Tuning a nanobody against an OmpA family protein

The target is an OmpA family protein from Azospirillum.

Target sequence: MELLTVLFDGTATALPEPAQTRLDTIAERMNANPQLRLQIRSYASGTPETAREARQLSLARALAVRERLGTAGIASTRVDIRAMGMEAAGGAPDRLDVEFLNQ

Starting nanobody, numbered sequentially along the chain: QVKLQQSGGGLVQPGGSLRLSCAASESDLDVIQRGWYRQAPGNQRELVATISSGGIINYADSVKGRFTISRDNAKNTVYLQMNNLEPGDTAVYYCNLIERLSPTVKLHYWGQGTQVTVSS

A model of the two together, with the target as the first chain:
């Protein structure tokens, strides 16, 4: 189940403040429920000629989420990152989605 | 925190009808979409129907003509009218609400799920 979608402009990787606040709430739930694991799917726009840069940008976006969760006490082993680059199959090409895996 | 409370569901014979309801606990949200999804055992959760804040409705092909999504904004409630039910409609049904928290952040809320069983 998706919990949060964050949209990005251009090459931005910084999380907007409302997303940071929501991640803290998600982390509180995860601290109370040790079985919960997250998946982060991240995307970045690009061209076939810039596909590697797009994948690297999508990874940076996902790492920002993992870093915020880590500050809130969530072990990185509980966070699965899928840096998808240009492989958006719909929706905004510069975004990330956060969901629980074990629901 | 927004809670989605589902009601309705149950056991019905093929050809029967059910109406699902999903009430949101908060009314002062920038809601961009409400929806219904379902998940049968061993399957991925699949979209059933959505309704946007502007009134645009989408249905999964498997339910078109049989299911109707509607909403009552005064009650913060979305409905799924399910007619001519088939055994293949057996699943746990989940309601969904998408809130625009900011231009760049969307929050997704899910109901607790309700079982629908279509069995002869």
């Amino acid at each position: 189940m998706e919990l949060l979608t964050v949209l990005f402009d251009g090459t931005a990787t910084a999380l907007p403040e409302p997303a940071q606040t929501r991640l803290d709430t998600i982390a509180e739930r995860m601290n109370a429920n040790p079985q919960l694991r997250l998946q982060i799917r991240s995307y970045a726009s690009g061209t076939p000629e810039t596909a590697r840069e797009a994948r690297q940008l999508s990874l940076a976006r996902a790492l920002a989420v993992r870093e915020r969760l880590g500050t809130a006490g969530i072990a990185s082993t509980r966070v699965d990152i899928r840096a998808m680059g240009m492989e958006a199959a719909g929706g905004a090409p510069d975004r990330l989605d956060v969901e629980f895996l074990n629901q | 925190q927004v809670k989605l409370q589902q009601s309705g569901g149950g056991l019905v014979q093929p050809g029967g009808s059910l109406r699902l309801s999903c009430a949101a606990s908060e009314s002062d949200l920038d809601v961009i979409q409400r929806g219904w999804y379902r998940q049968a055992p061993g399957n991925q959760r699949e979209l059933v129907a959505t309704i946007s804040s502007g009134g645009i409705i989408n249905y999964a092909d498997s339910v078109k003509g049989r299911f109707t999504i509607s909403r009552d904004n005064a009650k913060n409630t979305v409905y799924l009218q399910m007619n001519n039910l088939e055994p293949g409609d057996t699943a746990v049904y989940y309601c969904n609400l998408i809130e625009r928290l900011s231009p760049t952040v969307k929050l997704h809320y899910w109901g607790q799920g309700t079982q629908v069983t279509v069995s002869s």

Every structure and binding effect described here is computed rather than measured.

Problem: In trial 1, should the binder substitution Val105Met weaken binding relative to the starting design?

Solution: Yes, it is predicted to bind far worse. Val105, in the binder's CDR3 loop, nestles against the target's Pro16, Pro18 and Ala19. With methionine, no reliable pose emerges, perhaps because the longer side chain does not fit there.

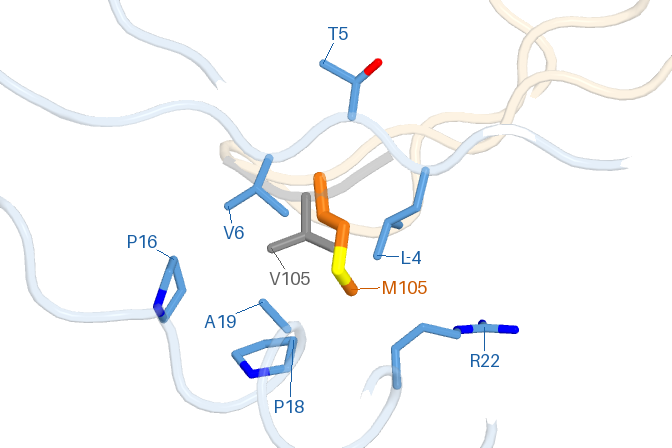
Val105Met, with the old side chain gray, the new one orange and target residues blue, including Pro16, Pro18 and Ala19. Throughout, dashed lines are the polar contacts of just the one model drawn; the text counts only contacts that most of the models share.

Problem: Would Ser102Asn, also in CDR3, make a stronger or weaker candidate?

Solution: Far weaker, by prediction, so the starting design remains the current lead. Ser102 only grazes target Pro18, yet asparagine leaves the binder without a convincing placement. So slight a contact does not explain the loss.

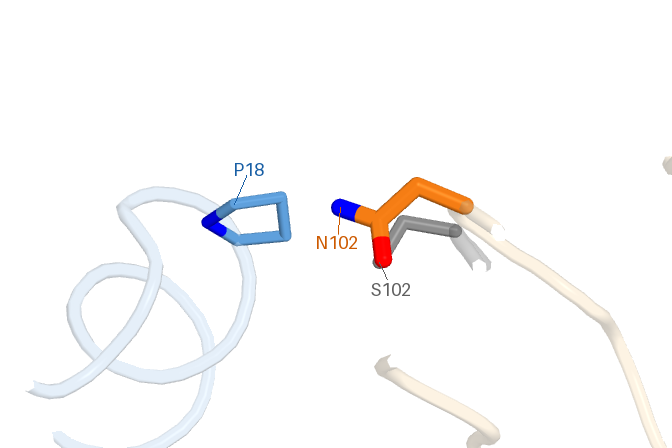
Ser102Asn beside target Pro18.

Problem: Does binding go down after Leu101Met/His108Phe in CDR3?

Solution: No, predicted binding goes up, and this becomes the current lead. Met101 keeps leucine's contact with target Pro18. Like histidine, Phe108 lies against the target strand at Glu2, Leu3 and Leu4 and pairs backbones with Leu3. It loses a hydrogen bond to target Thr5, while its backbone gains one to target Arg22. A more hydrophobic ring may suit this strand, but either substitution could be responsible.

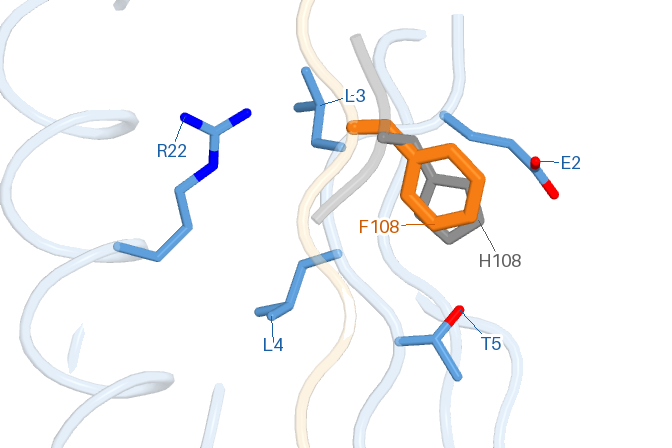
His108Phe with target Glu2 through Thr5 and Arg22.

Problem: What is Thr104His/Phe108Ile/Tyr109Lys, all in CDR3, likely to do to binding?

Solution: It is expected to diminish it greatly. His104 adds a hydrogen bond to target Asp9, but Ile108 loses the ring's packing against target Glu2 and Leu4. Tyr109 rests on target Arg22, whereas Lys109 forms a salt bridge with Glu2 and brings a positive charge near that arginine. The binder's Trp110 also loses its hydrogen bond to the Glu2 backbone. Lost packing and repulsion may outweigh the gains.

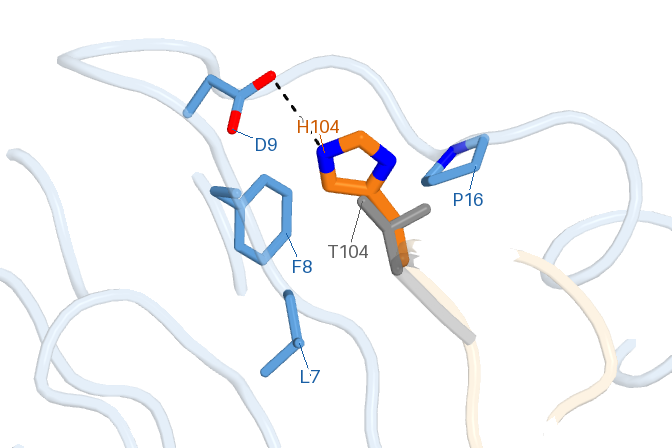
Thr104His with target Leu7, Phe8, Asp9 and Pro16.

Problem: Should the CDR3 variant Lys106Leu bind worse than the current lead?

Solution: Yes, far worse in the prediction. Lys106 pairs its backbone with target Thr5. Leu106 instead pairs with target Ile81 and Ala83 and leans on Arg82, placing the binder differently. In this sequence, leucine seems to leave the original strand pairing less favored.

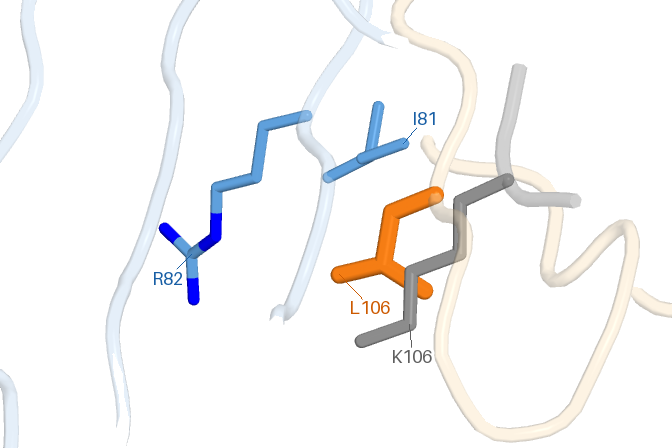
Lys106Leu near target Ile81 and Arg82, with the old binder overlaid on the new pose.

Problem: Is Ser52Thr/Phe108Arg a stronger or weaker candidate?

Solution: Much weaker, as modelled, with no dependable pose. Ser52, in CDR2, has no lasting target contact, so suspicion falls on Arg108, which would put a positive charge near target Arg22 in place of a well-packed ring. The trial does not separate the two.

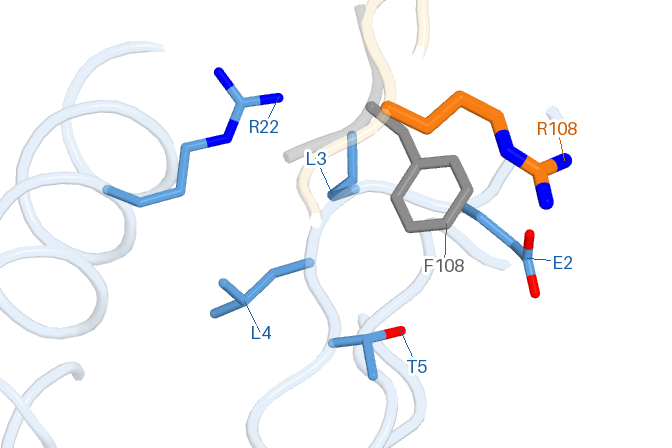
Phe108Arg overlaid on the earlier pose, with target Glu2 through Thr5 and Arg22.

Problem: Does binding drop with Val105Lys?

Solution: Yes, predicted binding drops steeply. Valine's fit against target Pro16, Pro18 and Ala19 gives way to an uncertain placement. Lysine is long, like methionine, and also charged, which suggests that this nonpolar patch prefers something compact.

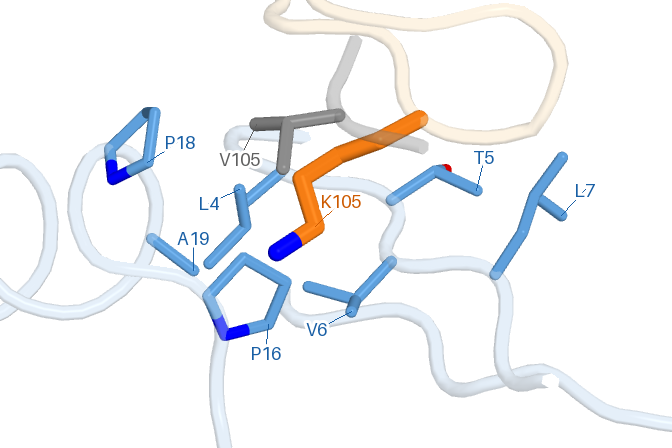
Val105Lys overlaid on the earlier pose, near target Pro16, Pro18 and Ala19.

Problem: How is Ser52Asn/Lys106Ser/Phe108Met likely to affect binding?

Solution: The computed effect is a large loss. Binder position 52 stays out of contact. Ser106 leaves target Thr5 to hydrogen bond with Ile81, Arg82 and Ala83, and Met108 leaves target Glu2 through Leu4 for Ala83 and Met84. Changing both strand-pairing residues may loosen the binder's hold on its original site.

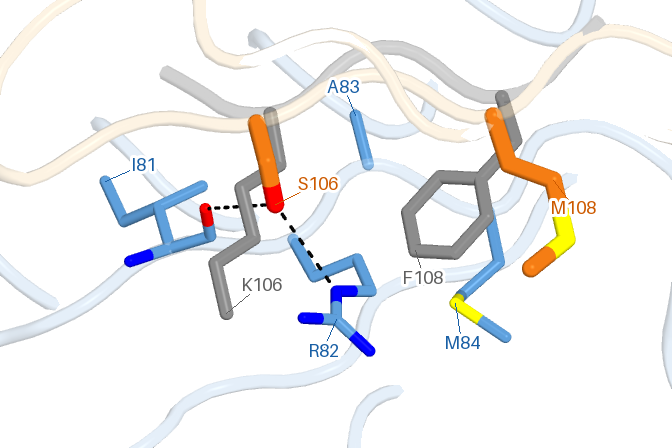
Lys106Ser/Phe108Met near target Ile81 through Met84, with the old binder overlaid on the new pose.

Problem: Should Thr104Ala bind worse than the current lead?

Solution: No, it is predicted to bind better and is carried forward. Ala104 keeps threonine's backbone pairing and packing with target Leu7, so the hydroxyl appears dispensable. The binder's framework Arg45 also gains a hydrogen bond to the backbone of target Gln103, although the local contacts do not explain the improvement.

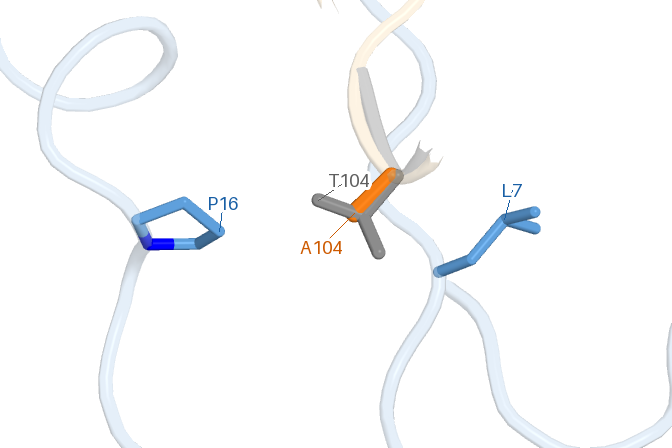
Thr104Ala with target Leu7 and Pro16.

Problem: With Ala104 in place, would Lys106Leu be stronger or weaker?

Solution: Far weaker again, according to the prediction. Lysine's backbone pairs with target Thr5, while the leucine variant has no trustworthy pose. Leucine could offer the same backbone bond, so that contact alone cannot account for the result.

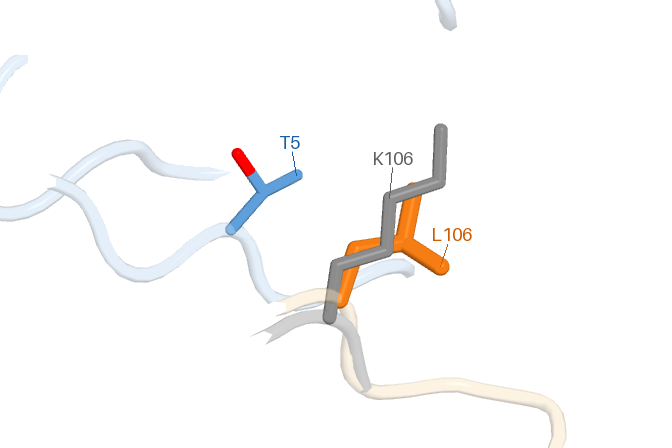
Lys106Leu beside target Thr5.

Problem: Does binding go down after Phe108Leu?

Solution: No, predicted binding stays about level, and the current lead keeps phenylalanine. The binder slides, with Leu108 pairing to target Thr5 rather than Leu3 and touching Leu7. Binder Ala104 loses its hold on Leu7, but binder Glu99 gains a salt bridge with target Arg22. Gains and losses may roughly cancel.

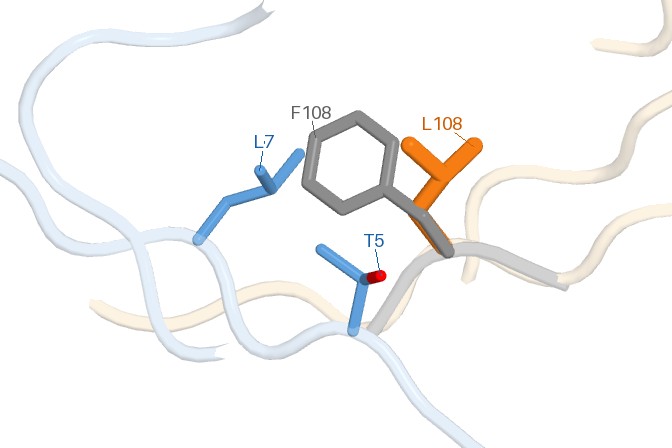
Phe108Leu near target Thr5 and Leu7, with the old binder overlaid on the new pose.

Problem: What is Ser102Ala/Ala104Lys likely to do?

Solution: It is expected to weaken binding sharply. Ala102 brushes target Pro18 just as serine does. Lys104 keeps the contacts with target Leu7 and adds a salt bridge to Asp9, while binder Arg45 loses its bond to target Gln103. These modest changes leave the size of the drop unexplained.

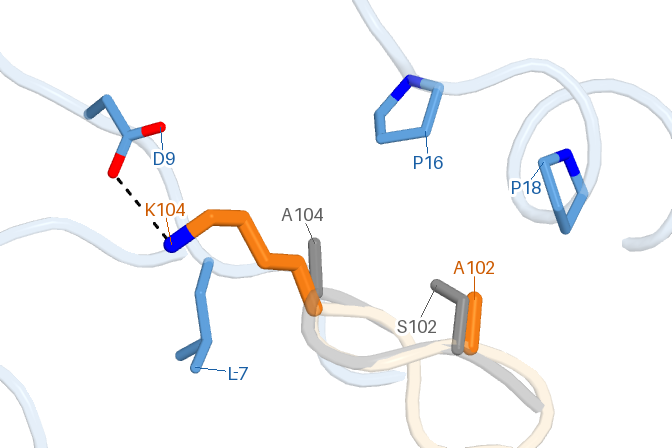
Ser102Ala/Ala104Lys with target Leu7, Asp9, Pro16 and Pro18.

Problem: Should Phe108Leu/Tyr109Asp bind worse than the current lead?

Solution: Yes, far worse by computation. The pose changes, Leu108 again moves to target Thr5, and Asp109 trades tyrosine's packing on target Arg22 for a salt bridge. Since Phe108Leu alone is about neutral, aspartate looks costly in this pairing, despite its complementary charge.

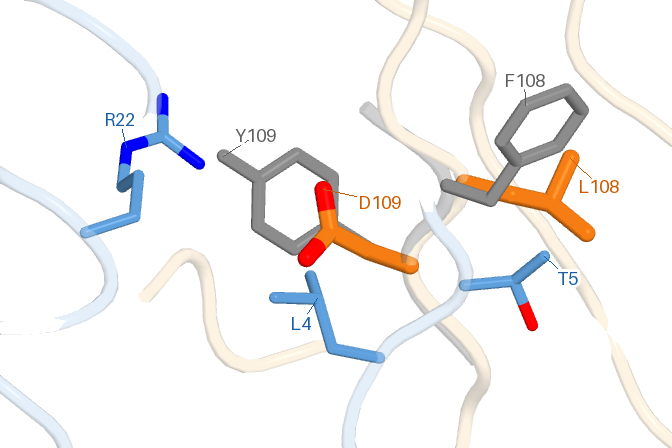
Phe108Leu/Tyr109Asp near target Leu4, Thr5 and Arg22, with the old binder overlaid on the new pose.

Problem: Would Tyr109His make a stronger or weaker candidate?

Solution: Neither; it is predicted to be about equivalent, and tyrosine stays. Histidine only skims target Arg22, and binder Arg45 loses its bond to target Gln103. Close packing at binder position 109 therefore seems optional, at least when a largely neutral ring remains.

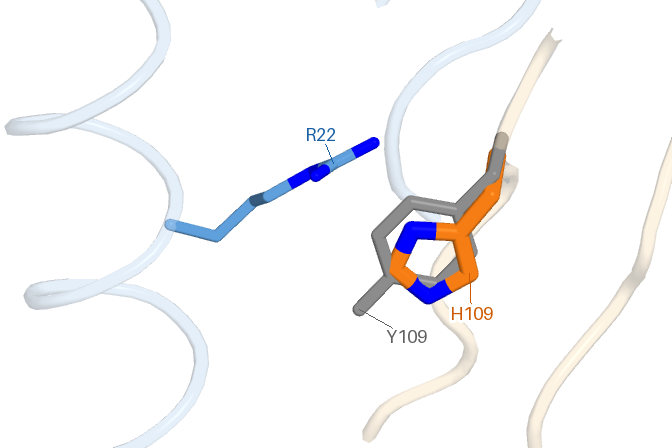
Tyr109His beside target Arg22.

Problem: Does binding fall with Pro103Leu/Ala104His/Leu107Tyr in CDR3?

Solution: Yes, modelled binding falls a long way, and no clear pose remains. In the current lead, Pro103 lightly touches target Leu7, Ala104 pairs with it, and Leu107 sits against target Arg22. Losing proline's rigidity or adding bulk could disturb the loop, but no single cause is isolated.

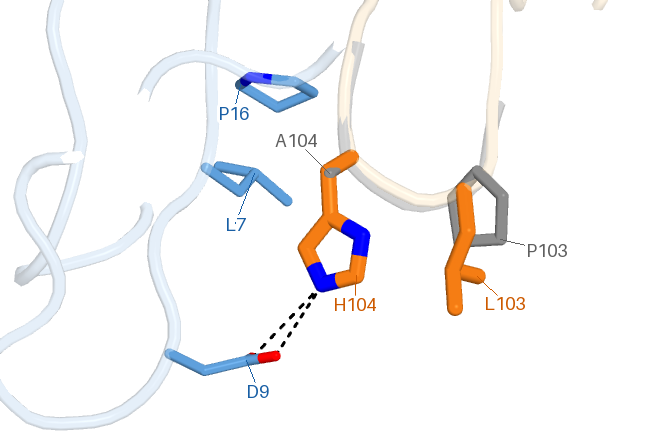
Pro103Leu/Ala104His with target Leu7, Asp9 and Pro16.

Problem: What is the likely effect of Ala104Leu/Phe108His?

Solution: Predicted binding diminishes. Leu104 keeps its hold on target Leu7 and also reaches Pro16. His108 keeps phenylalanine's contacts and restores the hydrogen bond to target Thr5, while binder Arg45 loses its bond to target Gln103. Burying a more polar ring may cost more than the added bond returns.

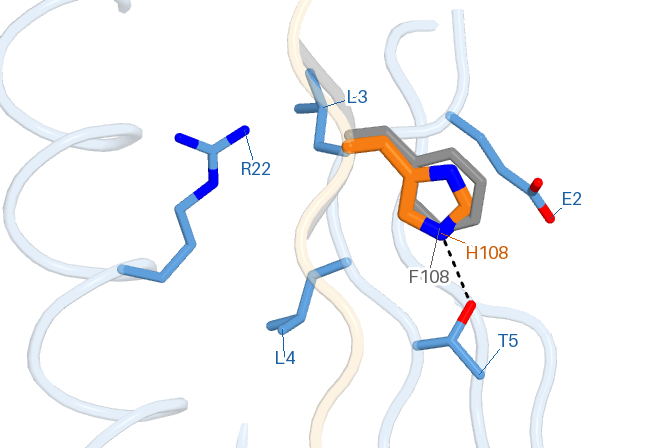
Phe108His with target Glu2 through Thr5 and Arg22.

Problem: Should Glu99Arg/Met101Pro/Lys106Leu, all in CDR3, bind worse than the current lead?

Solution: No, it is predicted to bind better and becomes the current lead. Neither residue at binder position 99 makes a lasting target contact, and Pro101 takes over methionine's contact with target Pro18. Leu106 now keeps the backbone pairing with target Thr5 and packs against it too. Since Lys106Leu alone fares badly, proline's stiffness or the charge reversal may help the loop accommodate it, but the credit belongs to the combination.

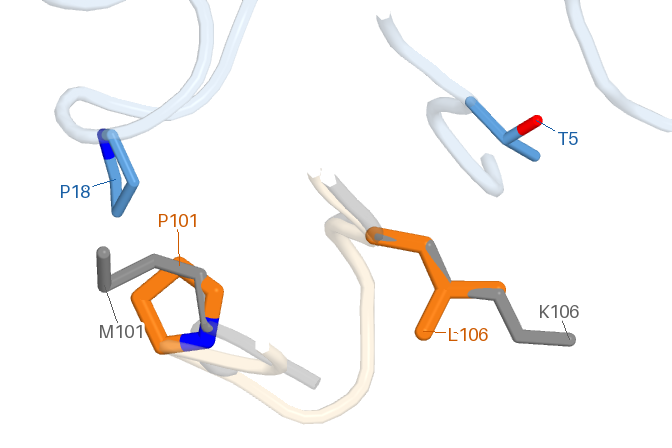
Met101Pro/Lys106Leu with target Thr5 and Pro18.

Problem: Would Ala104Leu alone be stronger or weaker?

Solution: Neither, in the prediction, so alanine stays. Leucine preserves the contacts with target Leu7 and adds packing against Pro16 without evident benefit. This points to His108 as the liability in Ala104Leu/Phe108His, although the surrounding sequence differs.

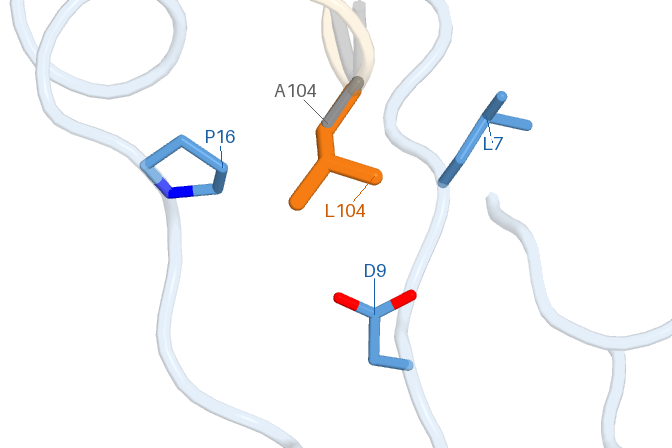
Ala104Leu with target Leu7, Asp9 and Pro16.

Problem: Does binding go down after Val105Glu/Leu106Tyr/Tyr109Gln?

Solution: Yes, predicted binding goes far down, and the pose becomes uncertain. The original residues pack against the target's Pro16, Pro18 and Ala19 patch, Thr5 and Arg22, respectively. A charged glutamate on that nonpolar patch is a plausible cause, consistent with the other Val105 trials, though all three substitutions may contribute.

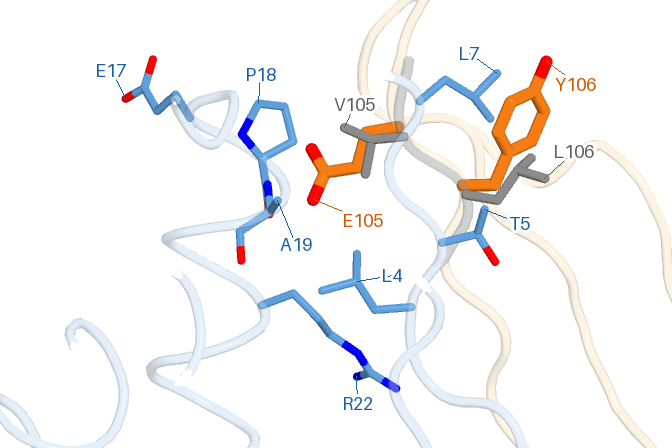
Val105Glu/Leu106Tyr overlaid on the earlier pose, near target Thr5, Pro18, Ala19 and Arg22.

The best design overall comes from trial 17 and carries Glu99Arg/Leu101Pro/Thr104Ala/Lys106Leu/His108Phe. It is predicted to bind far better than the starting nanobody, with a confidently modelled interface.

Final sequence: QVKLQQSGGGLVQPGGSLRLSCAASESDLDVIQRGWYRQAPGNQRELVATISSGGIINYADSVKGRFTISRDNAKNTVYLQMNNLEPGDTAVYYCNLIRRPSPAVLLFYWGQGTQVTVSS

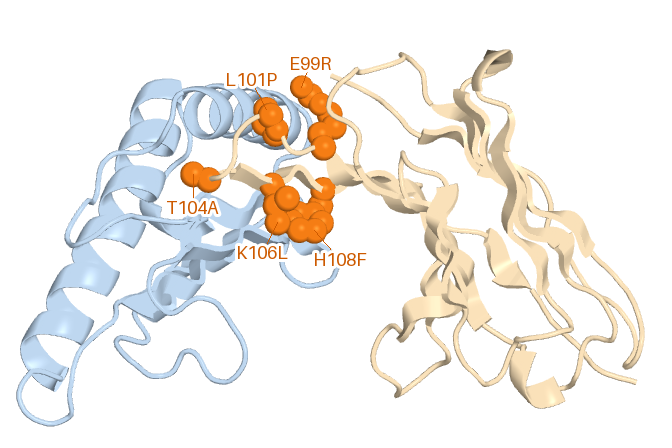
The final complex, with the target pale blue, the binder pale orange and side chains that differ from the start as orange spheres.

The predictions favor a CDR3 that runs along the target's first strand, with the backbones of binder positions 104, 106 and 108 paired to target Leu7, Thr5 and Leu3. Alanine is enough at 104, and leucine is tolerated. Phenylalanine is favored at 108, where leucine matches it in a shifted pose. Leucine at 106 is favored only in the company of Arg99 and Pro101.

Against the neighboring target helix, the predictions favor compact, nonpolar valine at binder position 105, with Pro101 on target Pro18, Leu107 on target Arg22, and tyrosine or histidine at 109. The binder's framework, untested here, completes the interface: Arg45, Tyr94 and Trp110 gather around target Met1, Arg45 forms a salt bridge with target Glu2, and Gln1 rests on target Thr25.

The predictions argue against long or charged residues at binder position 105 and against replacing Ser102. Charges at 104, 108 or 109 also look risky, although each appears only alongside other substitutions. On this target, an added salt bridge or hydrogen bond is a poor guide to predicted binding, and the designs that improve all preserve the strand pairing and the nonpolar packing around it.